Substitutions in a minibinder against a Streptomyces nuclear transport factor 2 family protein

The target is a nuclear transport factor 2 family protein from Streptomyces, possibly a single domain of it.

Target sequence: MGRNTETLQRFLALIESGAIEEALRLMDPEVVIHEAESLPYSGDFHGPEGFIRLAETVFGLATLSLSDVRLLEDGDTVISRSKAKFTARATGRVLETEVVELYTFRDARIIEIDAFYKDTHAVVEILRP

Starting binder sequence: MLEEIIDEAVKNLSIQQRFLFKLGVYLIKKVFGDDEKQILKYVKEFAEKVKKKPDDANVYLNYFKRLREIEKELKAQ

In silico complex, binder last:
């Protein structure tokens, strides 16, 4: 298991446990998170503060749980494939889908997160008021 | 003391509610820095609001908005 994969596993565990300060220390101060253009939370989120604002925005729209996380390392990138369950806050509707996230590392810190959805259209539709 | 308040507040919360509560604690610390008295004051207040309505997403989101307004005001000084 590579160093970046171990760091990502630690990051995900820290997020799950709510150890936010420790999780953010695994991010580069200039990290960028890219979200799909069609989503109500689309765009680029800069820095650890950008990550936090993204989390707030998503929570305002839905509860989100990830499961069955599988990691694959290629060079400086760790690919995360997971099942995602969205429960839309406005309607209570539930969507079960899959998400792929590419975590790029520099100096053992996350510098880029690029999020891809198996069915971005379904996510847009479930989050519609 | 602060840790005990946090542990008690999250004791009966779901995983997602616990994440949101701890996110609020993080934001409080970010706003007030080393001012431990203000941090304790705001964490206690937040814990009481969450205890009354733990399932209400607006309890968390409105508190985050308030914290960001306070942060903006402090930076303008």
């Amino acid at each position: 298991m590579g160093r970046n994969t171990e760091t990502l596993q630690r990051f995900l565990a820290l997020i799950e446990s709510g150890a936010i300060e420790e999780a953010l220390r695994l991010m580069d101060p200039e990290v960028v998170i890219h979200e799909a253009e069609s989503l109500p939370y689309s765009g680029d989120f800069h820095g650890p503060e950008g990550f936090i604002r993204l989390a707030e925005t998503v929570f305002g729209l839905a509860t989100l749980s990830l499961s069955d996380v599988r990691l694959l390392e290629d060079g400086d990138t760790v690919i995360s494939r997971s099942k995602a369950k969205f429960t839309a806050r406005a309607t209570g509707r539930v969507l079960e889908t899959e998400v792929v996230e590419l975590y790029t590392f520099r100096d053992a810190r996350i510098i880029e997160i690029d999020a891809f959805y198996k069915d971005t259209h379904a996510v847009v539709e479930i989050l519609r008021p | 003391m602060l840790e005990e308040i946090i542990d008690e507040a999250v004791k009966n919360l779901s995983i997602q509610q616990r994440f949101l509560f701890k996110l609020g604690v993080y934001l409080i610390k970010k706003v007030f820095g080393d001012d431990e008295k203000q941090i304790l004051k705001y964490v206690k207040e937040f814990a009481e609001k969450v205890k009354k309505k733990p399932d209400d997403a607006n309890v968390y989101l409105n508190y985050f908005k308030r914290l960001r307004e306070i942060e903006k005001e402090l930076k303008a000084q």

All structures, and all effects on binding, are computed rather than measured.

The first candidate carries Q16T, L20S and L23Y in binder helix 2, and our model estimates that they greatly diminish binding. In the parent (the best design so far), Q16 hydrogen-bonds to the backbone of target L64, while L20 and L23 rest on target F59 and I52, respectively. The candidate cannot be placed reliably. Shorter side chains at 16 and 20 may fall short of their partners, but the three effects cannot be separated.

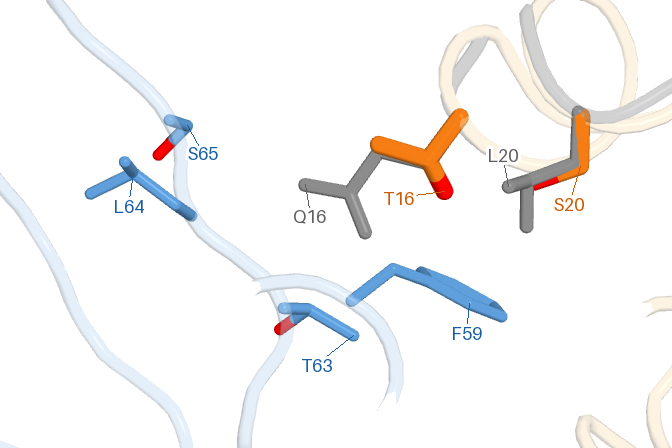
Q16T and L20S, overlaid on the parent's pose near target F59, T63 and L64, with old side chains gray, new ones orange and target residues blue. Each close-up shows one of several predicted models, with close polar atoms joined by dashes; the description keeps to bonds found in a majority of the models.

Introducing Y26E in helix 2 is predicted to lower binding sharply. The parent's tyrosine lies against target I20, E21, L24 and I52, and without it no dependable complex emerges. A carboxylate probably suits neither this largely nonpolar patch nor the glutamate within it.

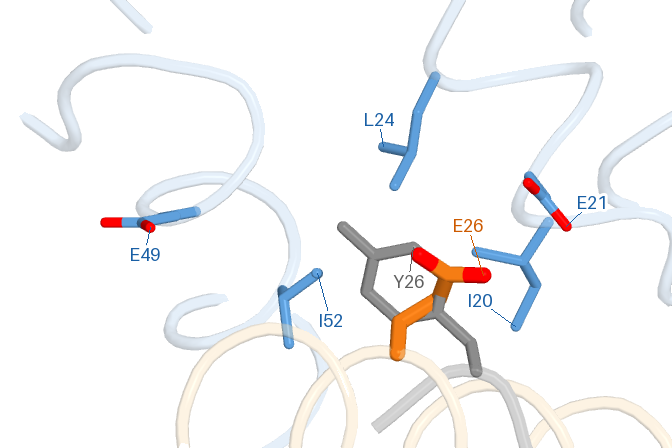
Y26E beside target I20, E21, L24, E49 and I52.

K22Y in helix 2 with A57P in helix 4 yields a predicted affinity gain. Y22 gives up the lysine's hydrogen bond to the backbone of target S17 but covers target S17, G18 and I20. P57 adds target G60 to the alanine's contacts with F59 and R89. Elsewhere, binder Q16 gains a hydrogen bond to the backbone of target A62, binder F19 reaches target F51, and the backbone of binder D55 bonds to target R89, while the salt bridge from binder K30 to target E49 disappears. Broader packing at either site could explain the gain, and both substitutions are carried forward.

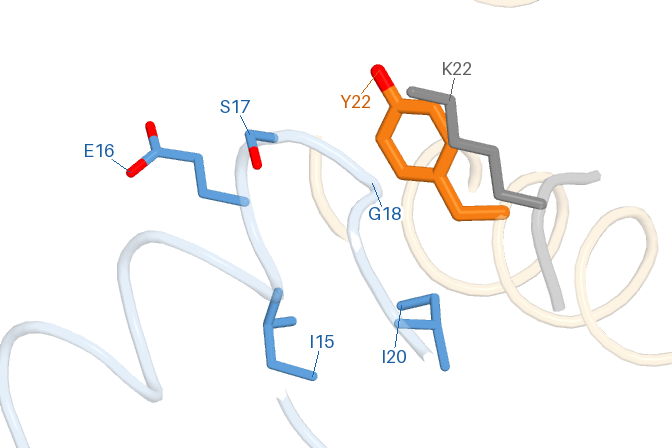
K22Y beside target S17, G18 and I20.

The binder bearing Y26N is expected to engage the target far less tightly than the parent does. It has no trustworthy bound arrangement. Because asparagine is neutral, charge alone cannot explain both results at this position, and the likelier common cause is removal of the ring from target I20, L24 and I52.

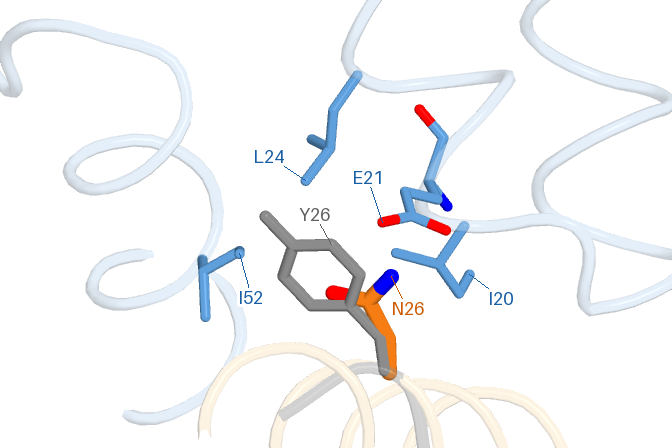
Y26N beside target I20, E21, L24 and I52.

Binding is evaluated for F19M, Y22W and P57A, which together hurt it badly in the model. Binder F19 touches target I15, I20, F51 and A55, whereas methionine retains only I15. W22 loses target S17, A57 loses target G60, and binder D55 releases target R89. Packing thins at all three sites, so no single substitution can be blamed.

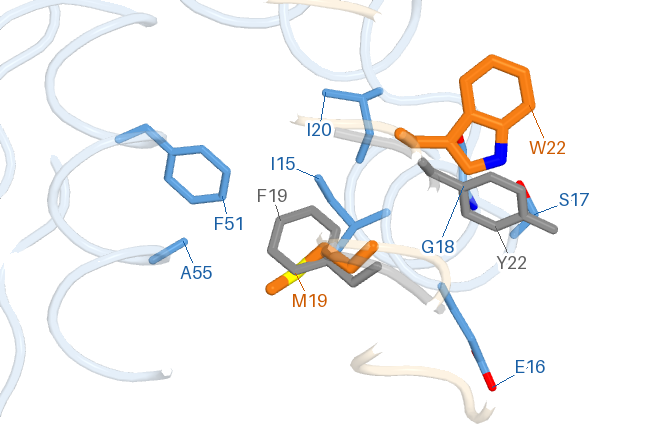
Y22W and F19M near target I15, S17, G18, I20, F51 and A55.

Our model estimates that Y22L with Y26F weakens binding greatly. L22 reaches only target G18, leaving S17 and I20. F26 keeps the tyrosine's nonpolar partners but no longer meets target E21. The ring at 22, the hydroxyl at 26 or both may therefore matter.

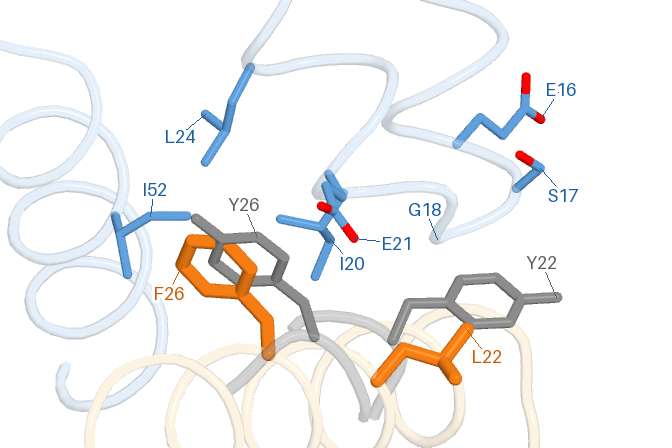
Y26F and Y22L near target S17, G18, I20, E21, L24 and I52.

Introducing F19E and F64V is predicted to reduce binding severely. E19 makes no lasting contact where phenylalanine lay among target I15, I20, F51 and A55, and binder Q16 loses its hydrogen bonds to the target backbone. V64, in helix 4, still meets target E56. A charge facing the hydrophobic patch is the more plausible cause, although it is not tested alone.

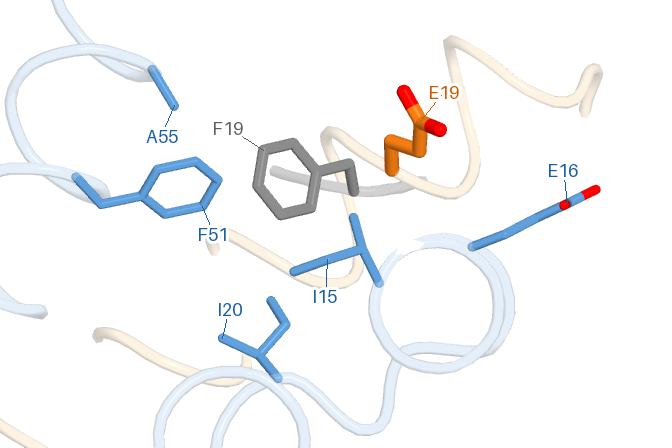
F19E beside target I15, I20, F51 and A55.

L20N gives a predicted affinity loss, milder than the preceding ones. Asparagine still touches target F59, but a polar amide is presumably a poorer partner for that ring than leucine. The hydrogen bonds from binder Q16 to target A62 and from binder D55 to target R89 also lapse.

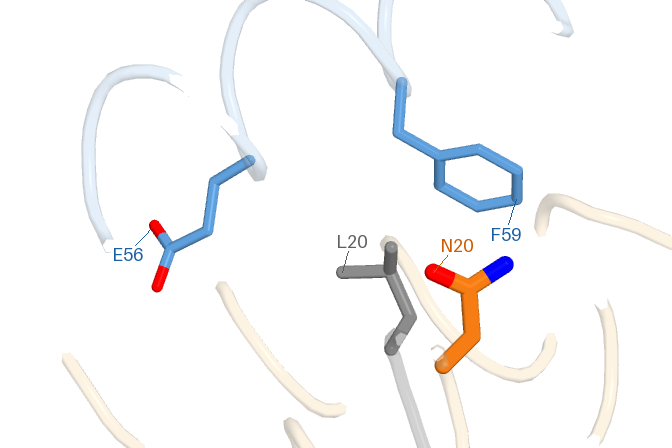
L20N beside target E56 and F59.

The binder bearing I15P is modelled as engaging the target more tightly than the parent does. Neither residue at this helix 2 position touches the target consistently, so contacts do not explain the gain. Proline might steady the backbone just before binder Q16. I15P joins the parent.

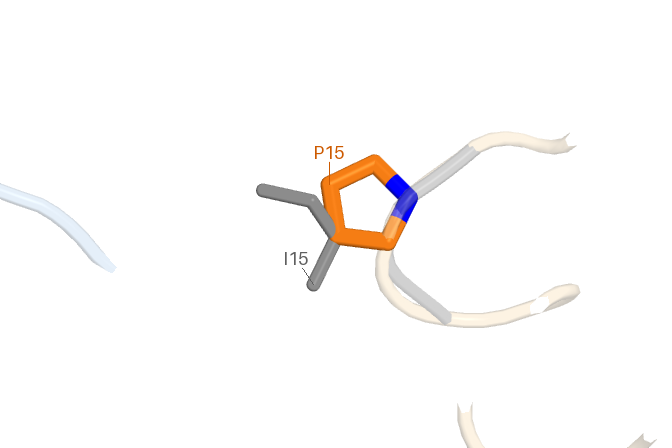
I15P, with no target residue near enough to be drawn.

Binding is computed for L20F, G24P and Y63E, which together make little difference. F20 adds target A55 to the leucine's contact with F59, while positions 24 and 63 have no stable target contact before or after. Binder Q16 loses its hydrogen bond to target A62. Wider packing could be offset by a proline within helix 2, although this is untested, and the parent is retained.

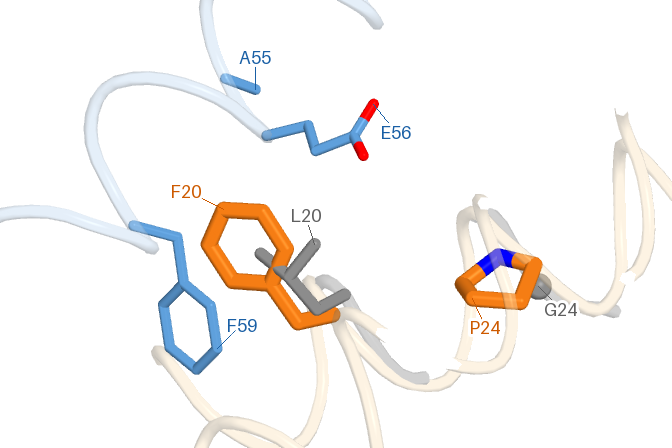
L20F and G24P near target A55, E56 and F59.

Our model estimates that R18E with L23R diminishes binding drastically. In the parent, R18 only grazes target E16, whereas L23 sits against target I20 and I52. The candidate has no reliable pose to inspect, but forcing a charge against these isoleucines seems the likelier cause.

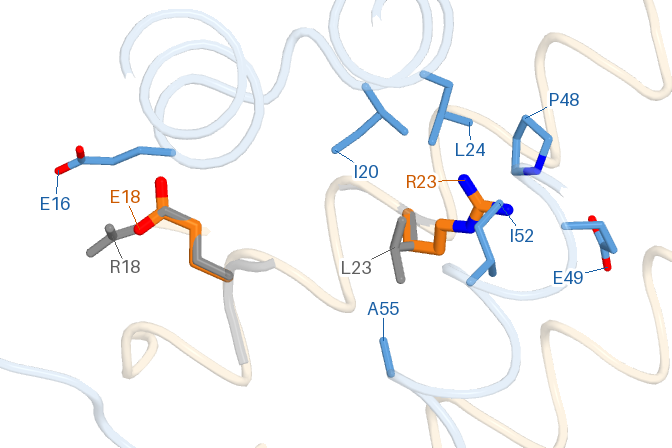
L23R and R18E, overlaid on the parent's pose near target E16, I20 and I52.

Introducing L20I and L61Y is expected to lower binding substantially. I20 stays on target F59. In helix 4, Y61 exchanges the leucine's contact with target E56 for G60 and R89, while binder Q16 and Q17 both leave target F59. The bulky tyrosine or the β-branched isoleucine may shift the binder's seating, and a new hydrogen bond from binder N58 to target R89 does not compensate.

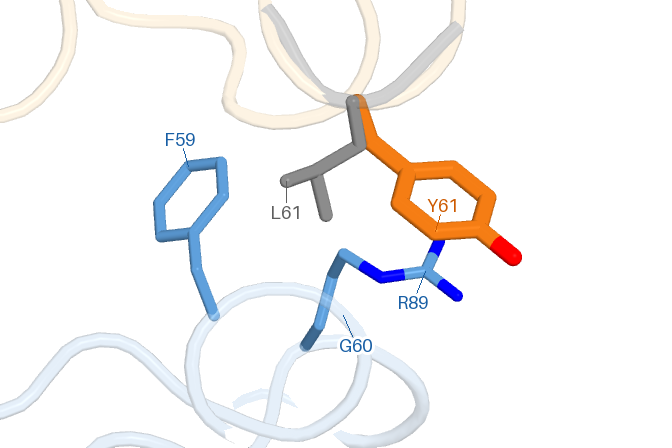
L61Y near target F59, G60 and R89, with the parent overlaid on the new pose.

The combination L20E, L61I and R68E produces a large predicted affinity loss. Binder R68, in helix 4, forms salt bridges with target E49 and E56, whereas E68 holds no contact and is plausibly repelled by them. E20 remains on target F59 and pairs with target R89, and I61 moves from target E56 to G60. The charge reversal is a reasonable suspect but is not isolated.

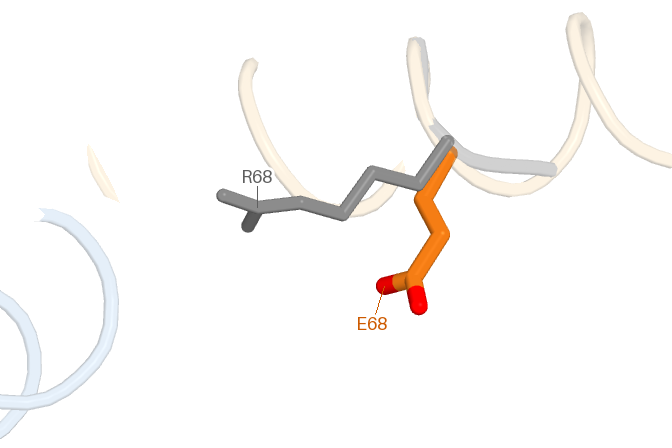
R68E, with the parent overlaid on the new pose and no target residue near enough to be drawn.

The binder bearing F64L is predicted to engage the target about as tightly as the parent does. Leucine preserves the contact with target E56, suggesting that a ring is unnecessary here. The bonds between binder D55 and target R89 vanish without evident cost. The parent is unchanged.

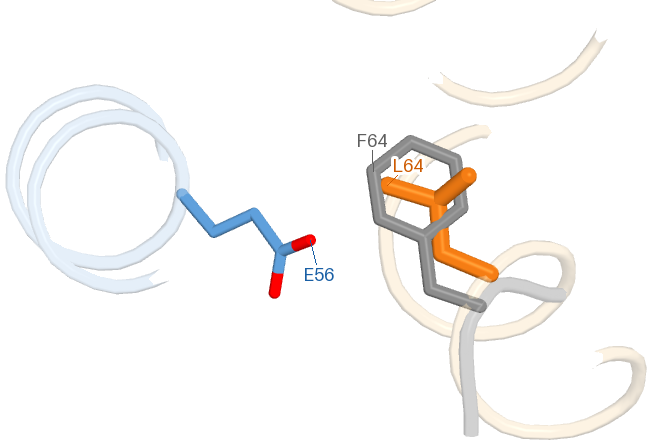
F64L beside target E56.

Binding is evaluated for L20F, F64L and A76K, which together help it in the model. F20 spreads from target F59 onto A55 and E56, while L64 now only brushes E56 and K76 has no persistent target contact. Binder L61 gains target F59, although binder F19 leaves target F51 and A55. The smaller residue at 64 may make room for the ring at 20, but neither L20F nor A76K is tested alone. All three are carried forward.

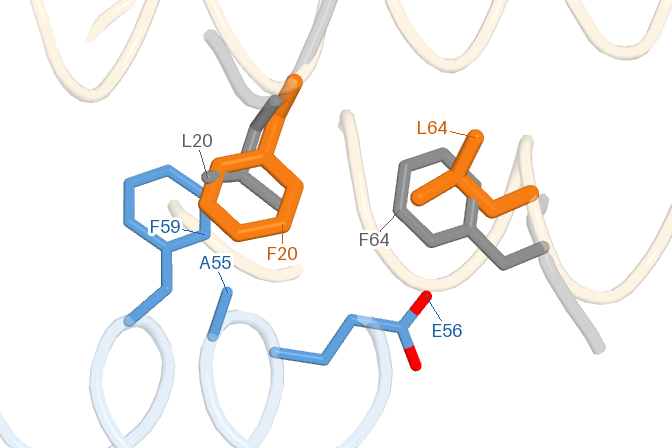
L20F and F64L near target A55, E56 and F59.

Our model estimates that Q16D with Y60A greatly diminishes binding. Binder Q16 lies on target F59, T63 and L64 and hydrogen-bonds to the backbone of A62 and L64. Aspartate, which is shorter and lacks the amide donor, keeps only T63 of these and pairs with target R89. A60 forfeits the tyrosine's contact with target F59, so either substitution could contribute.

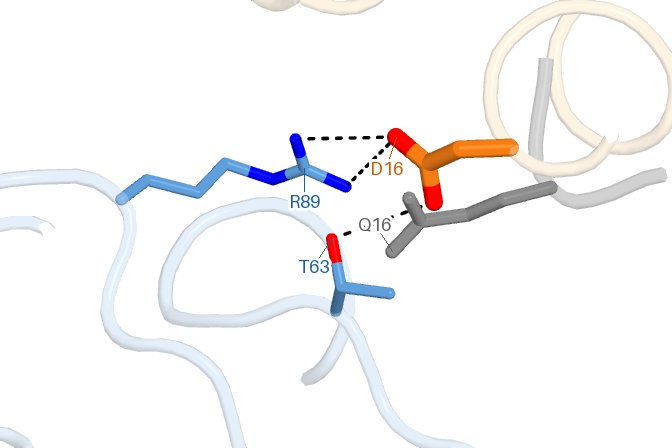
Q16D near target T63 and R89, with the parent overlaid on the new pose.

Introducing Q16R and F20W is predicted to lower binding steeply. R16 merely skims target T63 and S65, without the glutamine's backbone hydrogen bonds. W20 retains target A55 and F59 but loses E56. Either side chain may be too large for its site.

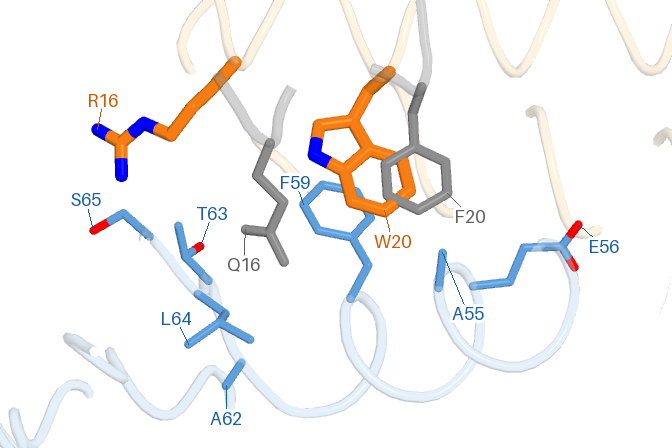
Q16R and F20W near target A55, E56, F59, A62, T63, L64 and S65.

The best design overall carries I15P, L20F, K22Y, A57P, F64L and A76K. It is predicted to bind far better than the starting binder, and its interface is modelled with confidence.

Final binder sequence: MLEEIIDEAVKNLSPQQRFFFYLGVYLIKKVFGDDEKQILKYVKEFAEKVKKKPDDPNVYLNYLKRLREIEKELKKQ

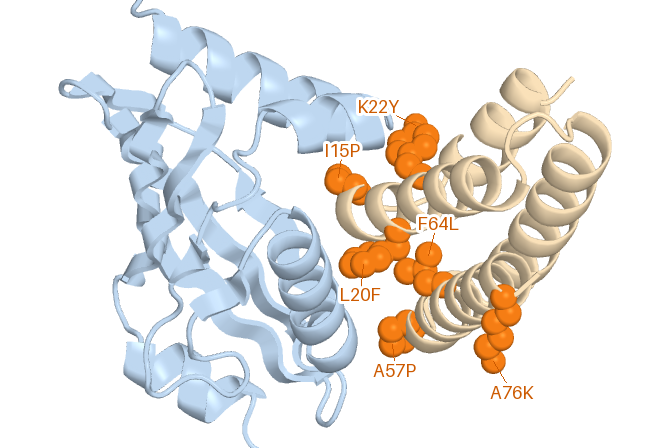
The final complex, with the target pale blue, the binder pale orange and side chains that differ from the start as orange spheres.

The predictions favor a binder that covers the target's exposed hydrophobic residues with an aromatic-rich helix 2. Binder F19 meets target I15 and I20, F20 meets A55 and F59, Y22 meets S17, G18 and I20, L23 meets I52, and Y26 meets I20, E21 and L24. Single substitutions most directly support a large ring at 26, a nonpolar residue at 20 and proline at the noncontacting position 15. In helix 4, P57, Y60 and L61 gather around target F59, and leucine suffices at 64. On evidence from combined substitutions, the preferred polar residues are glutamine at 16, bonding to the backbone of target A62 and L64, and arginine at 68, pairing with target E56.

The predictions disfavor small polar or acidic residues at binder positions 20 and 26 and, less certainly, charges at 16, 19 or 23, tyrosine at 61 and an acid at 68. New salt bridges to target R89 or E49 do not rescue candidates that give up packing or hydrogen bonds elsewhere.